User: The target is a bacterial deaminase, or possibly one domain of it, and the binder is a nanobody.

Target sequence: MTLTQILTDRAPRPMGPYSQAVRLGDMIFVSGQLPLDERGNLIGSGDIRIQTKAVLENLGTILKEAGSSLEKVAKTTVFLANLDDFVAMNEVYAHMFSSPYPARSTVEVSRFPGHILIEIDCIALA

Starting nanobody: DVQLVESGGGLVQPGGSLRLSCAASESISSLDWLAWYRQGPGEQRELVAVIGSRGNANYADSVKGRFTISRDNAKNMVYLLMSNLRPEDTAVYYCNRFGYDPWGQGTQVTVSS

A model of the two together, with the target as the first chain:
Amino acid sequence: MTLTQILTDRAPRPMGPYSQAVRLGDMIFVSGQLPLDERGNLIGSGDIRIQTKAVLENLGTILKEAGSSLEKVAKTTVFLANLDDFVAMNEVYAHMFSSPYPARSTVEVSRFPGHILIEIDCIALA
Amino acid sequence: DVQLVESGGGLVQPGGSLRLSCAASESISSLDWLAWYRQGPGEQRELVAVIGSRGNANYADSVKGRFTISRDNAKNMVYLLMSNLRPEDTAVYYCNRFGYDPWGQGTQVTVSS
Repeated sequence: MTLTQILTDRAPRPMGPYSQAVRLGDMIFVSGQLPLDERGNLIGSGDIRIQTKAVLENLGTILKEAGSSLEKVAKTTVFLANLDDFVAMNEVYAHMFSSPYPARSTVEVSRFPGHILIEIDCIALA
Repeated sequence: DVQLVESGGGLVQPGGSLRLSCAASESISSLDWLAWYRQGPGEQRELVAVIGSRGNANYADSVKGRFTISRDNAKNMVYLLMSNLRPEDTAVYYCNRFGYDPWGQGTQVTVSS
């Protein structure tokens, strides 16, 4: 089994030594998404609800390039700048997934650049 | 309320070099990510380089190996050293705090043969 790179211009391009996503067998591993548009401009500065939506849309766009979708996500990891944003993040998150929901970890990180409040990565079925 | 003012643009021949400067109105030592963006004629603004508070830098593929971003916290300055310039690098270049909205007027870089 070998890793296959997944890359789409419809989501933020990698700005470093990593892939947007990789496929290994029946699984797709998607790098942590920030609330950026495909040109690197921040969406929803300082607004956790707008940023959560933007991040999940980026994940969905990358998964679509791989022939998958948010409905096939098995696991997410949610990184928050501040756990006080958990309820607001969760409200948006709940609208983007349906039962059975992905397994999830949610943690607070020491900091993100600027007014970025959230990052989410995922593992999905191909 | 940090204001960032870009300068150093100009007309340059292909293969030439320029150093852009970004002067901050207040201390940048506590700011994490600082960035250069550019907007070519008829194009949307795009991210070209970022630098963190510890000096770690990342670049868009189109400029990697040719551009160098740096910061001087003592002088409240961010720089973009552009080498081996190409006509497609022609754009208005903007310095911005990564994730903030008000943009300066930018500085024009024109690379013409």

What is the site like?

Model: It is made of target loops: Met15 to Pro17, a stretch from Leu34 to Ser45, and another from Arg111 to Ile116. They mix hydrophobic side chains with arginines and exposed backbone. Nanobody numbering here is sequential along the chain. All the structures and outcomes we discuss are computed, and none is measured.

User: Swaps are on the nanobody, and the residues they touch are the target's. What does Arg54His/Tyr100Phe do? Arg54 in CDR2 has no lasting contact, while Tyr100 in CDR3 rests against Gly114 and His115.

Model: Predicted binding is reduced. The design cannot be placed reliably on the target, so there are no contacts to explain the loss or separate the swaps.

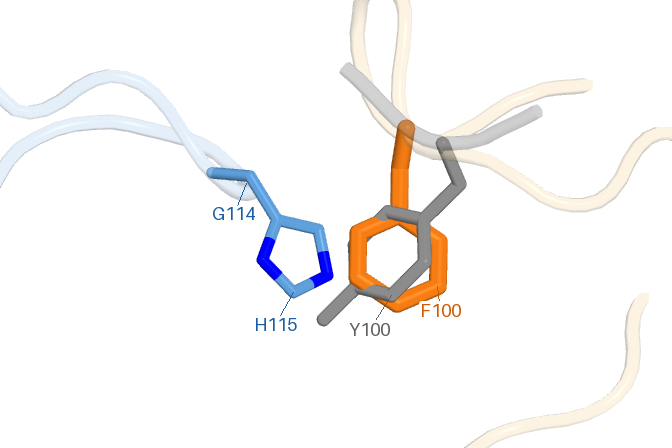
Tyr100Phe beside Gly114 and His115, with the old side chain gray, the new one orange and target residues blue. Each close-up shows one of several predicted models, with close polar atoms joined by dashes; the text counts only contacts that most of the models share.

User: And Phe98Leu/Gly99Leu/Tyr100Asp, all in CDR3? Phe98 lies against Leu36, Pro113 and Ile116, Gly99 grazes Leu42, Ser45 and His115, and Tyr100 meets Gly114 and His115.

Model: It comes out behind in the prediction, with an uncertain placement. Rewriting adjacent interface residues may disturb the loop's fit, but no single swap can be blamed.

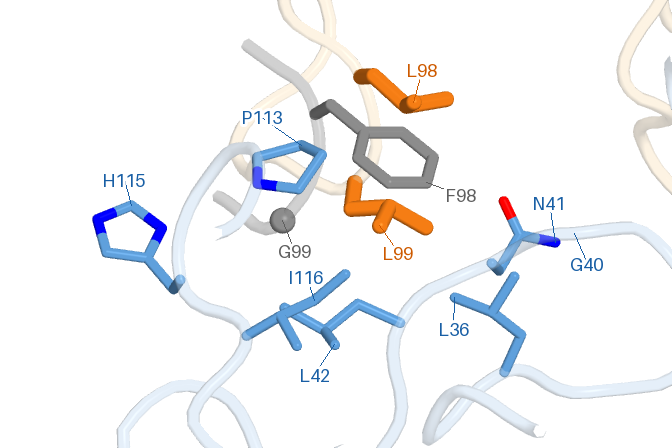
Phe98Leu/Gly99Leu near target Leu36, Leu42, Pro113, His115 and Ile116.

User: What about Asp32Leu/Ser53Tyr? Asp32 in CDR1 forms a salt bridge with Arg111, which Ser53 in CDR2 only brushes.

Model: The calculation disfavors it and finds no dependable binding geometry. Leucine cannot form a salt bridge and tyrosine needs more room than serine, so either could matter.

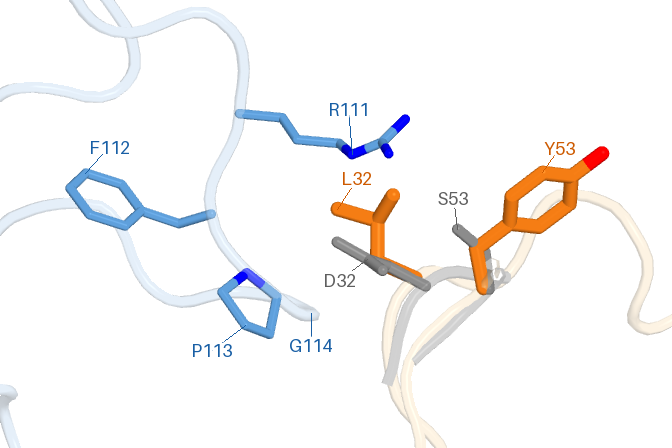
Asp32Leu/Ser53Tyr laid onto the earlier design's pose, near target Arg111, Phe112, Pro113 and Gly114.

User: How does Gly99Phe fare alone? The glycine lightly touches Leu42, Ser45 and His115.

Model: This design falls behind the start in the prediction, and its position on the target is unclear. An aromatic ring is plausibly too large for that space.

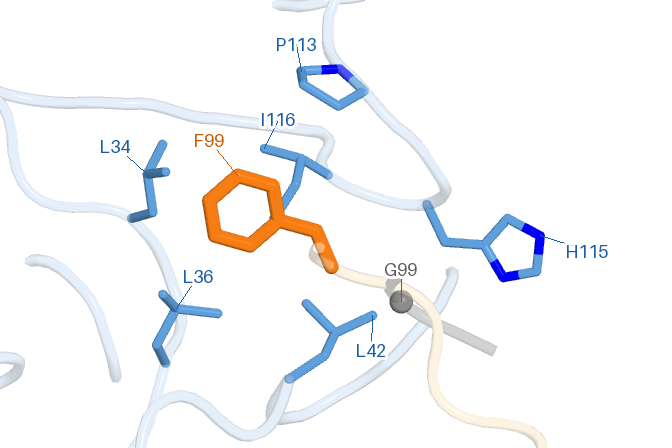
Gly99Phe among target Leu34, Leu36, Leu42, Pro113, His115 and Ile116.

User: Take Ser53Gln/Gly99Ile. Ser53 skims Arg111, and Gly99 skims Leu42, Ser45 and His115.

Model: Predicted binding is reduced, again without a trustworthy complex. Branched isoleucine may crowd the loop, though the glutamine could contribute too.

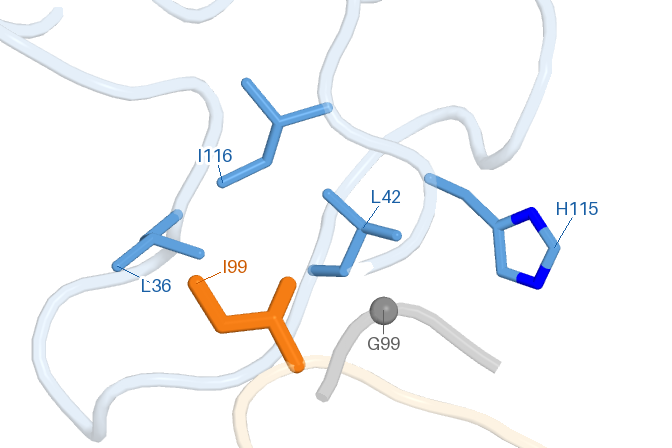
Gly99Ile near target Leu36, Leu42, His115 and Ile116.

User: What happens with Gly99Ala, at that same glycine near Leu42, Ser45 and His115?

Model: Predicted binding is greatly improved, and this design becomes the running best. Ala99 nestles against Leu42 and Ile116, and its backbone hydrogen-bonds to that of His115. Elsewhere, the nanobody's Arg45 gains a hydrogen bond to Asn41, and Phe98 loses touch with Ile116. A methyl group probably fills a small hydrophobic gap, and alanine's stiffer backbone may steady the loop.

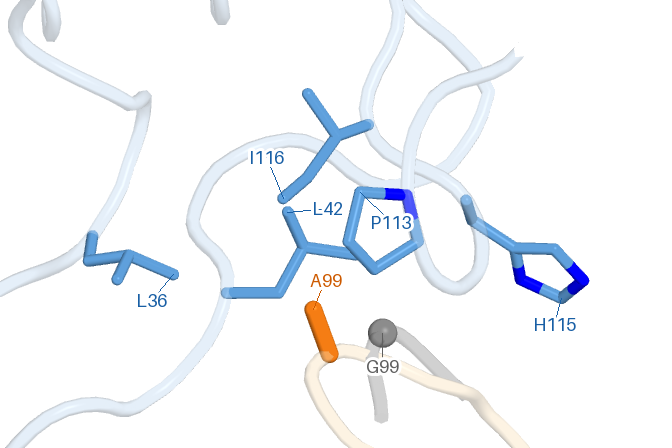
Gly99Ala among target Leu36, Leu42, Pro113, His115 and Ile116.

User: With Ala99 in place, what does Ala57Gly/Asn58Tyr do in CDR2? Ala57 has no regular contact, while Asn58 touches Met15 and hydrogen-bonds to its backbone.

Model: It comes out ahead in the prediction, and both swaps join the running best. Tyr58 gives up the hydrogen bond but spreads across Met15, Gly16 and Pro17, while Gly57 stays off the target. A flat ring suits a methionine and proline surface, so tyrosine is the likelier cause, although it is not isolated here.

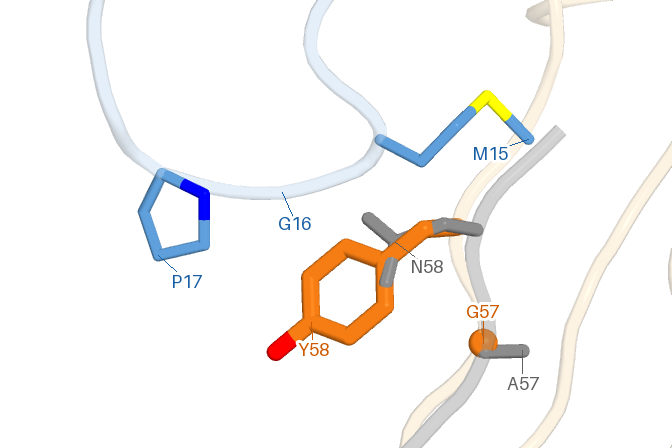
Ala57Gly/Asn58Tyr beside target Met15, Gly16 and Pro17.

User: And Phe98Trp? The phenylalanine now sits against Leu36 and Pro113.

Model: That swap is disfavored by the calculation. Trp98 keeps Pro113, loses Leu36 and makes a backbone hydrogen bond with Gly114, while Asp32 recovers a salt bridge to Arg111 that had lapsed. The larger ring may fit less well, despite those added polar contacts.

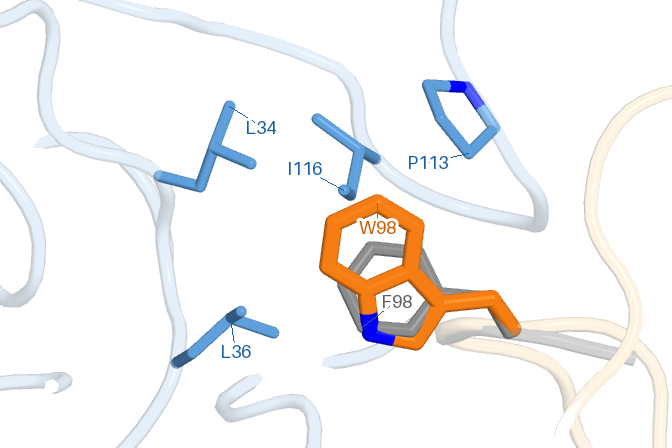
Phe98Trp near target Leu34, Leu36, Pro113 and Ile116.

User: How about Ala99Leu/Asp101His? Ala99 touches Leu42 and Ile116 and bonds to the His115 backbone, while Asp101 in CDR3 grazes Ser45 and His115.

Model: Predicted binding is sharply reduced, and no reliable arrangement emerges. Leucine probably overfills the space that alanine fits, but the histidine's share is unknown.

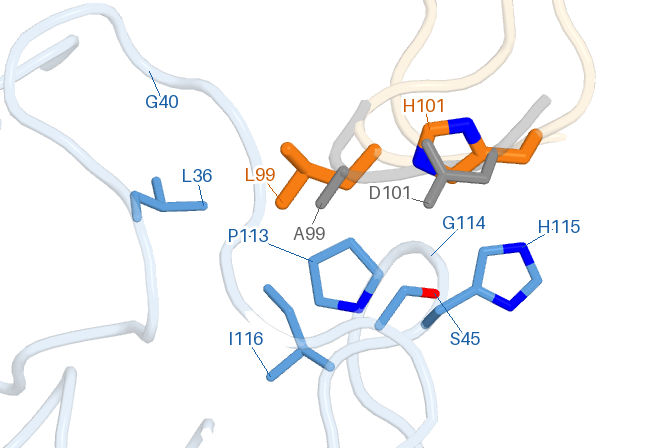
Ala99Leu/Asp101His near target Leu36, Ser45, Pro113, His115 and Ile116.

User: What of Trp33Pro/Gly52Asn/Tyr58Asn? Trp33 in CDR1 leans on Pro113, Gly52 in CDR2 makes no consistent contact, and Tyr58 covers Met15, Gly16 and Pro17.

Model: It trails the running best in the prediction. Pro33 still meets Pro113, Asn52 stays clear of the target, and Asn58 reaches only Met15. The nanobody's Tyr37 picks up a hydrogen bond to the Gly40 backbone. Losing the ring at 58 is a plausible cost, though proline could also distort CDR1.

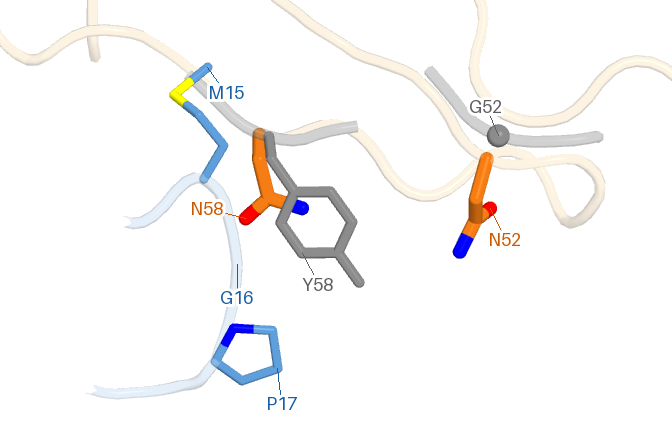
Gly52Asn and Tyr58Asn, with target Met15, Gly16 and Pro17.

User: What about the nanobody's Leu34Met/Gly52Asp/Gly57Ala? None of the three keeps in contact with the target.

Model: Predicted binding is essentially unchanged, and the running best stays. The new residues also remain off the target, and Phe98 slips away from Leu36 without evident cost. Restoring Ala57 is tolerated here, which supports tyrosine as the source of the earlier CDR2 gain.

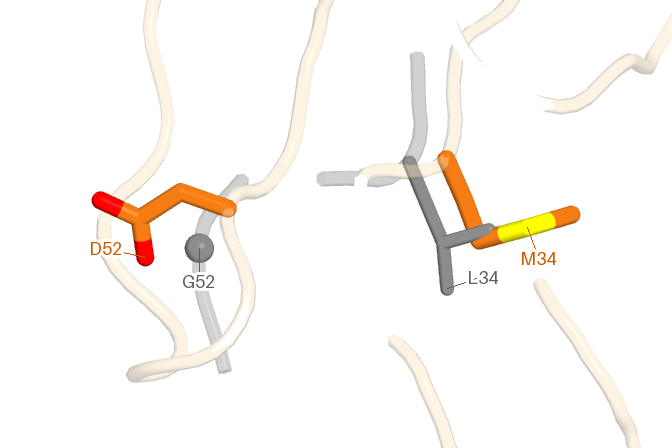
Leu34Met and Gly52Asp, with no target residue close enough to draw.

User: And Leu34Met/Ser53Gly/Tyr100Ser? The nanobody's Leu34 and Ser53 have no persistent contact now, and Tyr100 lies along Gly114 and His115.

Model: The calculation favors this design, so all three swaps enter the running best. Ser100 touches only His115, Met34 and Gly53 stay off the target, and the nanobody's Leu31 gains contact with Arg111. Smaller side chains might let the loops settle, but the contacts do not clearly explain the gain or assign it to one swap.

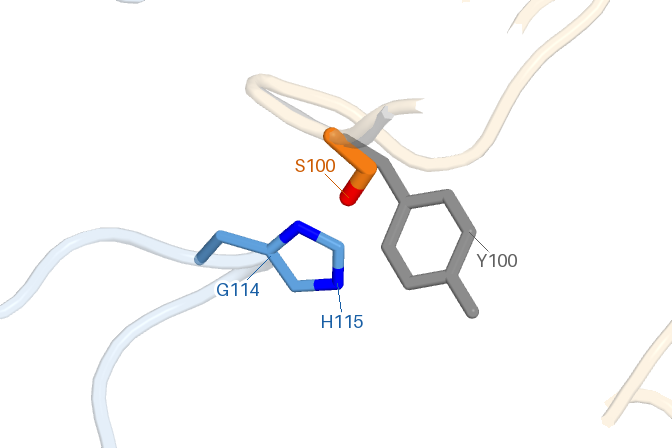
Tyr100Ser beside target Gly114 and His115.

User: What does Phe98Gly do, given that the ring touches Leu36 and Pro113?

Model: It comes out far behind in the prediction. Gly98 only skims Pro113, Gly114 and Ile116. Ala99 loses Ile116 and its backbone bond to His115, and Asp101 loses a hydrogen bond it had formed with Ser45, although Tyr37 now touches Gly40. The ring seems both to cover hydrophobic surface and to hold its CDR3 neighbors in position.

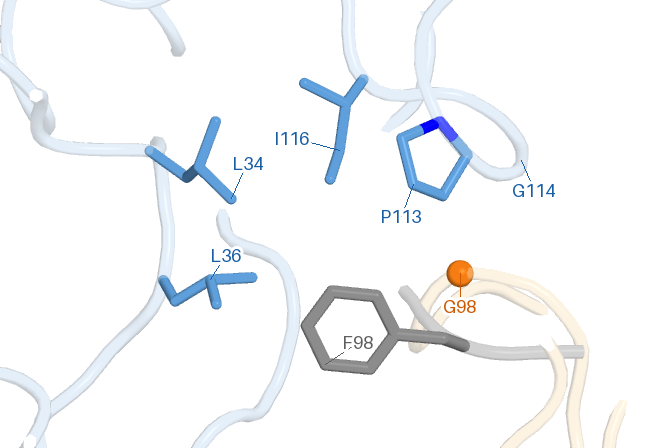
Phe98Gly near target Leu34, Leu36, Pro113, Gly114 and Ile116.

User: Consider Asp32Leu/Tyr58Phe/Ala99Gly. Asp32 currently has no stable contact, Tyr58 covers Met15 to Pro17, and Ala99 meets Leu42, Ile116 and the His115 backbone.

Model: Predicted binding is reduced. Leu32 touches Arg111 and Phe58 keeps the tyrosine's contacts, but Gly99 merely brushes Gly40 and Leu42. The nanobody's Ser30, Tyr37 and Val50 gain contacts, while Leu31 loses Arg111 and Asp101 loses Ser45. Removing the methyl at 99 is the likeliest cause, given its effect when added alone.

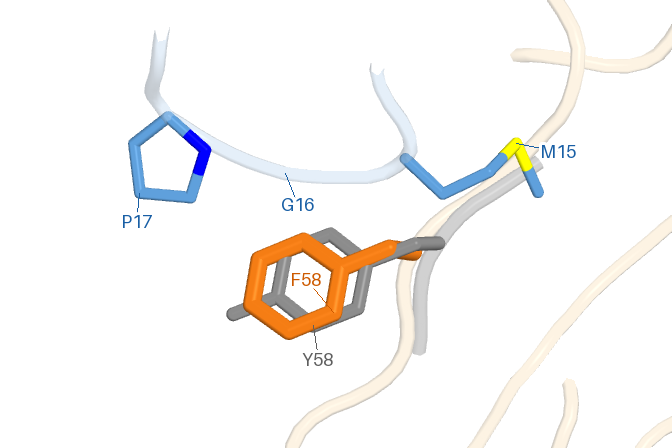
Tyr58Phe against target Met15, Gly16 and Pro17.

User: How does Ala99Phe/Ser100Thr fare? Ala99 has those same contacts with Leu42, Ile116 and His115, and Ser100 touches His115.

Model: The calculation strongly disfavors it. Phe99 keeps the backbone bond and reaches the target's Leu34, Leu36, Pro113 and Ile116, while Thr100 touches Gly114 and His115, and Tyr37 meets Gly40. However, Phe98 loses Leu36 and Pro113, and Trp33 loses Pro113 too. The new ring appears to displace its neighbors, so one well-connected residue can come at the expense of the interface.

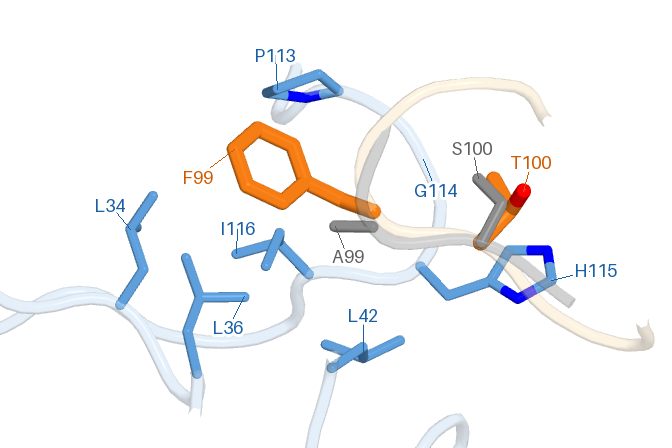
Ala99Phe/Ser100Thr near target Leu34, Leu36, Pro113, Gly114, His115 and Ile116.

User: And Arg54Lys, where the arginine has no regular partner on the target?

Model: The design comes out level with the running best in the prediction and is not carried forward. Lys54 has no partner either, as might be expected for a swap that keeps the charge outside the interface.

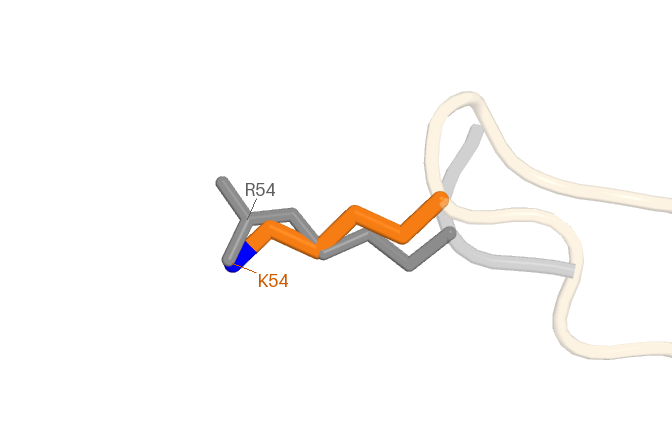
Arg54Lys, with no target residue near enough to show.

User: What about Tyr58Phe/Ala99Gly/Asp101Ala? Tyr58 covers Met15 to Pro17, Ala99 meets Leu42, Ile116 and His115, and Asp101 hydrogen-bonds to Ser45 and His115.

Model: Predicted binding is reduced by a wide margin. Phe58 covers the same patch. Gly99 keeps the backbone bond to His115 but loses Leu42 and Ile116, and Ala101 retains only a backbone hydrogen bond to His115. Trimming both CDR3 side chains probably removes hydrophobic and polar support together.

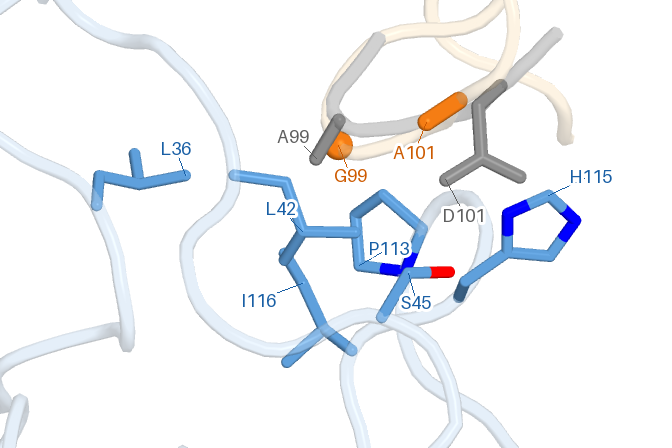
Ala99Gly and Asp101Ala near target Leu42, Ser45, His115 and Ile116.

User: What does Tyr58Phe do by itself, where the tyrosine covers Met15, Gly16 and Pro17?

Model: Predicted binding is about unchanged, so Tyr58 stays. Phe58 touches the same residues, and Phe98 loses Leu36. The hydroxyl appears dispensable, which points to the accompanying swaps as the cause of the losses in the earlier Phe58 designs.

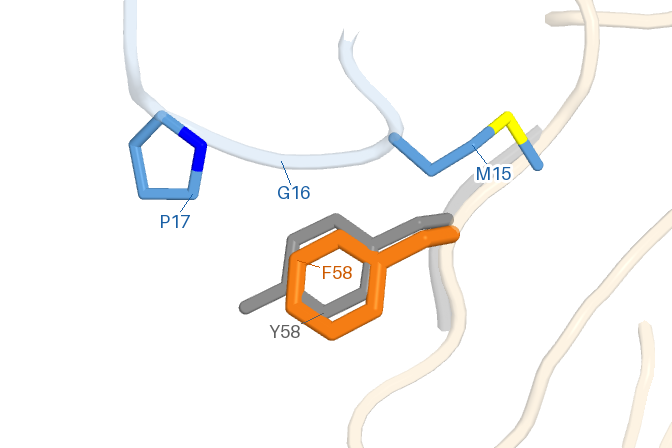
Tyr58Phe beside target Met15, Gly16 and Pro17.

User: And Ser29Asp/Phe98Tyr/Asp101Glu? Ser29 in CDR1 grazes Arg111, Phe98 touches Leu36 and Pro113, and Asp101 hydrogen-bonds to Ser45 and His115.

Model: The calculation neither favors nor disfavors it, and the running best stands. Asp29 makes no lasting contact, Tyr98 keeps Pro113 but not Leu36, and Glu101 only brushes Ser45 and His115. Unless the swaps offset one another, neither the Leu36 contact nor the aspartate's hydrogen bonds are essential.

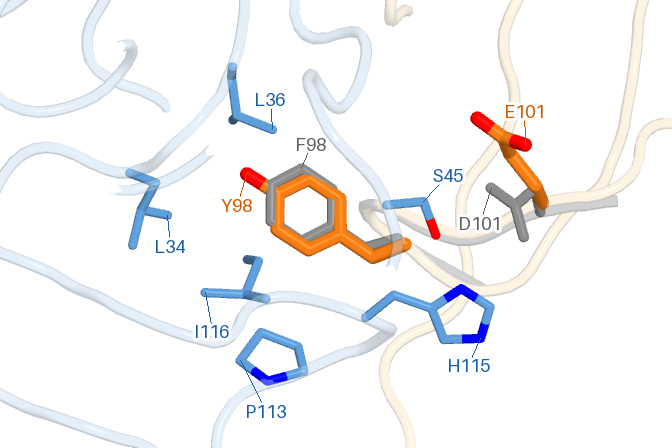
Phe98Tyr and Asp101Glu near target Leu36, Ser45, Pro113, His115 and Ile116.

User: Which design is best overall?

Model: The one carrying Leu34Met/Ser53Gly/Ala57Gly/Asn58Tyr/Gly99Ala/Tyr100Ser. It comes out far ahead of the start in the prediction, with a confidently modelled interface.

Its sequence: DVQLVESGGGLVQPGGSLRLSCAASESISSLDWMAWYRQGPGEQRELVAVIGGRGNGYYADSVKGRFTISRDNAKNMVYLLMSNLRPEDTAVYYCNRFASDPWGQGTQVTVSS

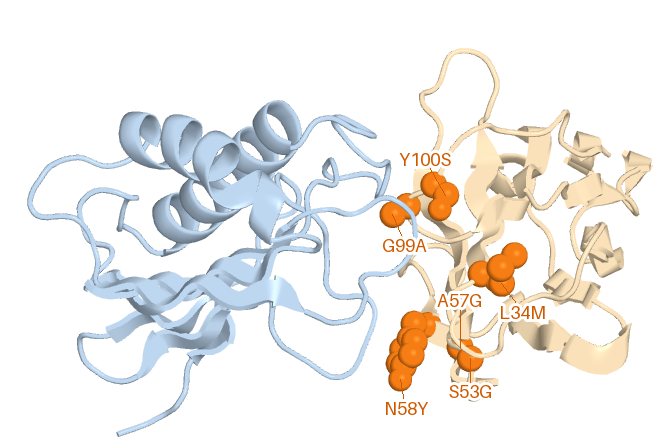
The whole final complex, with the target pale blue, the nanobody pale orange and side chains that differ from the start as orange spheres.

User: What does this target want from a binder?

Model: The predictions favor a closely fitted CDR3. The clearest preference is alanine at 99, against the target's Leu42 and Ile116, with its backbone bonded to His115. Position 98 suits a phenylalanine over Pro113, with tyrosine apparently tolerated. Serine at 100 and aspartate at 101 lie along His115, though neither is tested alone. In CDR2, the predictions favor tyrosine or phenylalanine at 58, across Met15, Gly16 and Pro17.

The nanobody's Leu31 and Trp33 meet Arg111 and Pro113. Its framework contributes too: Gln44, Glu46 and Leu47 engage Arg39, Leu47 also touches Met15, and Arg45 hydrogen-bonds to Asn41. No design varies those framework positions, so their preferences are unknown.

What to avoid, according to the predictions, is glycine or a bulky side chain at 99, glycine or tryptophan at 98, and probably giving up the ring at 58.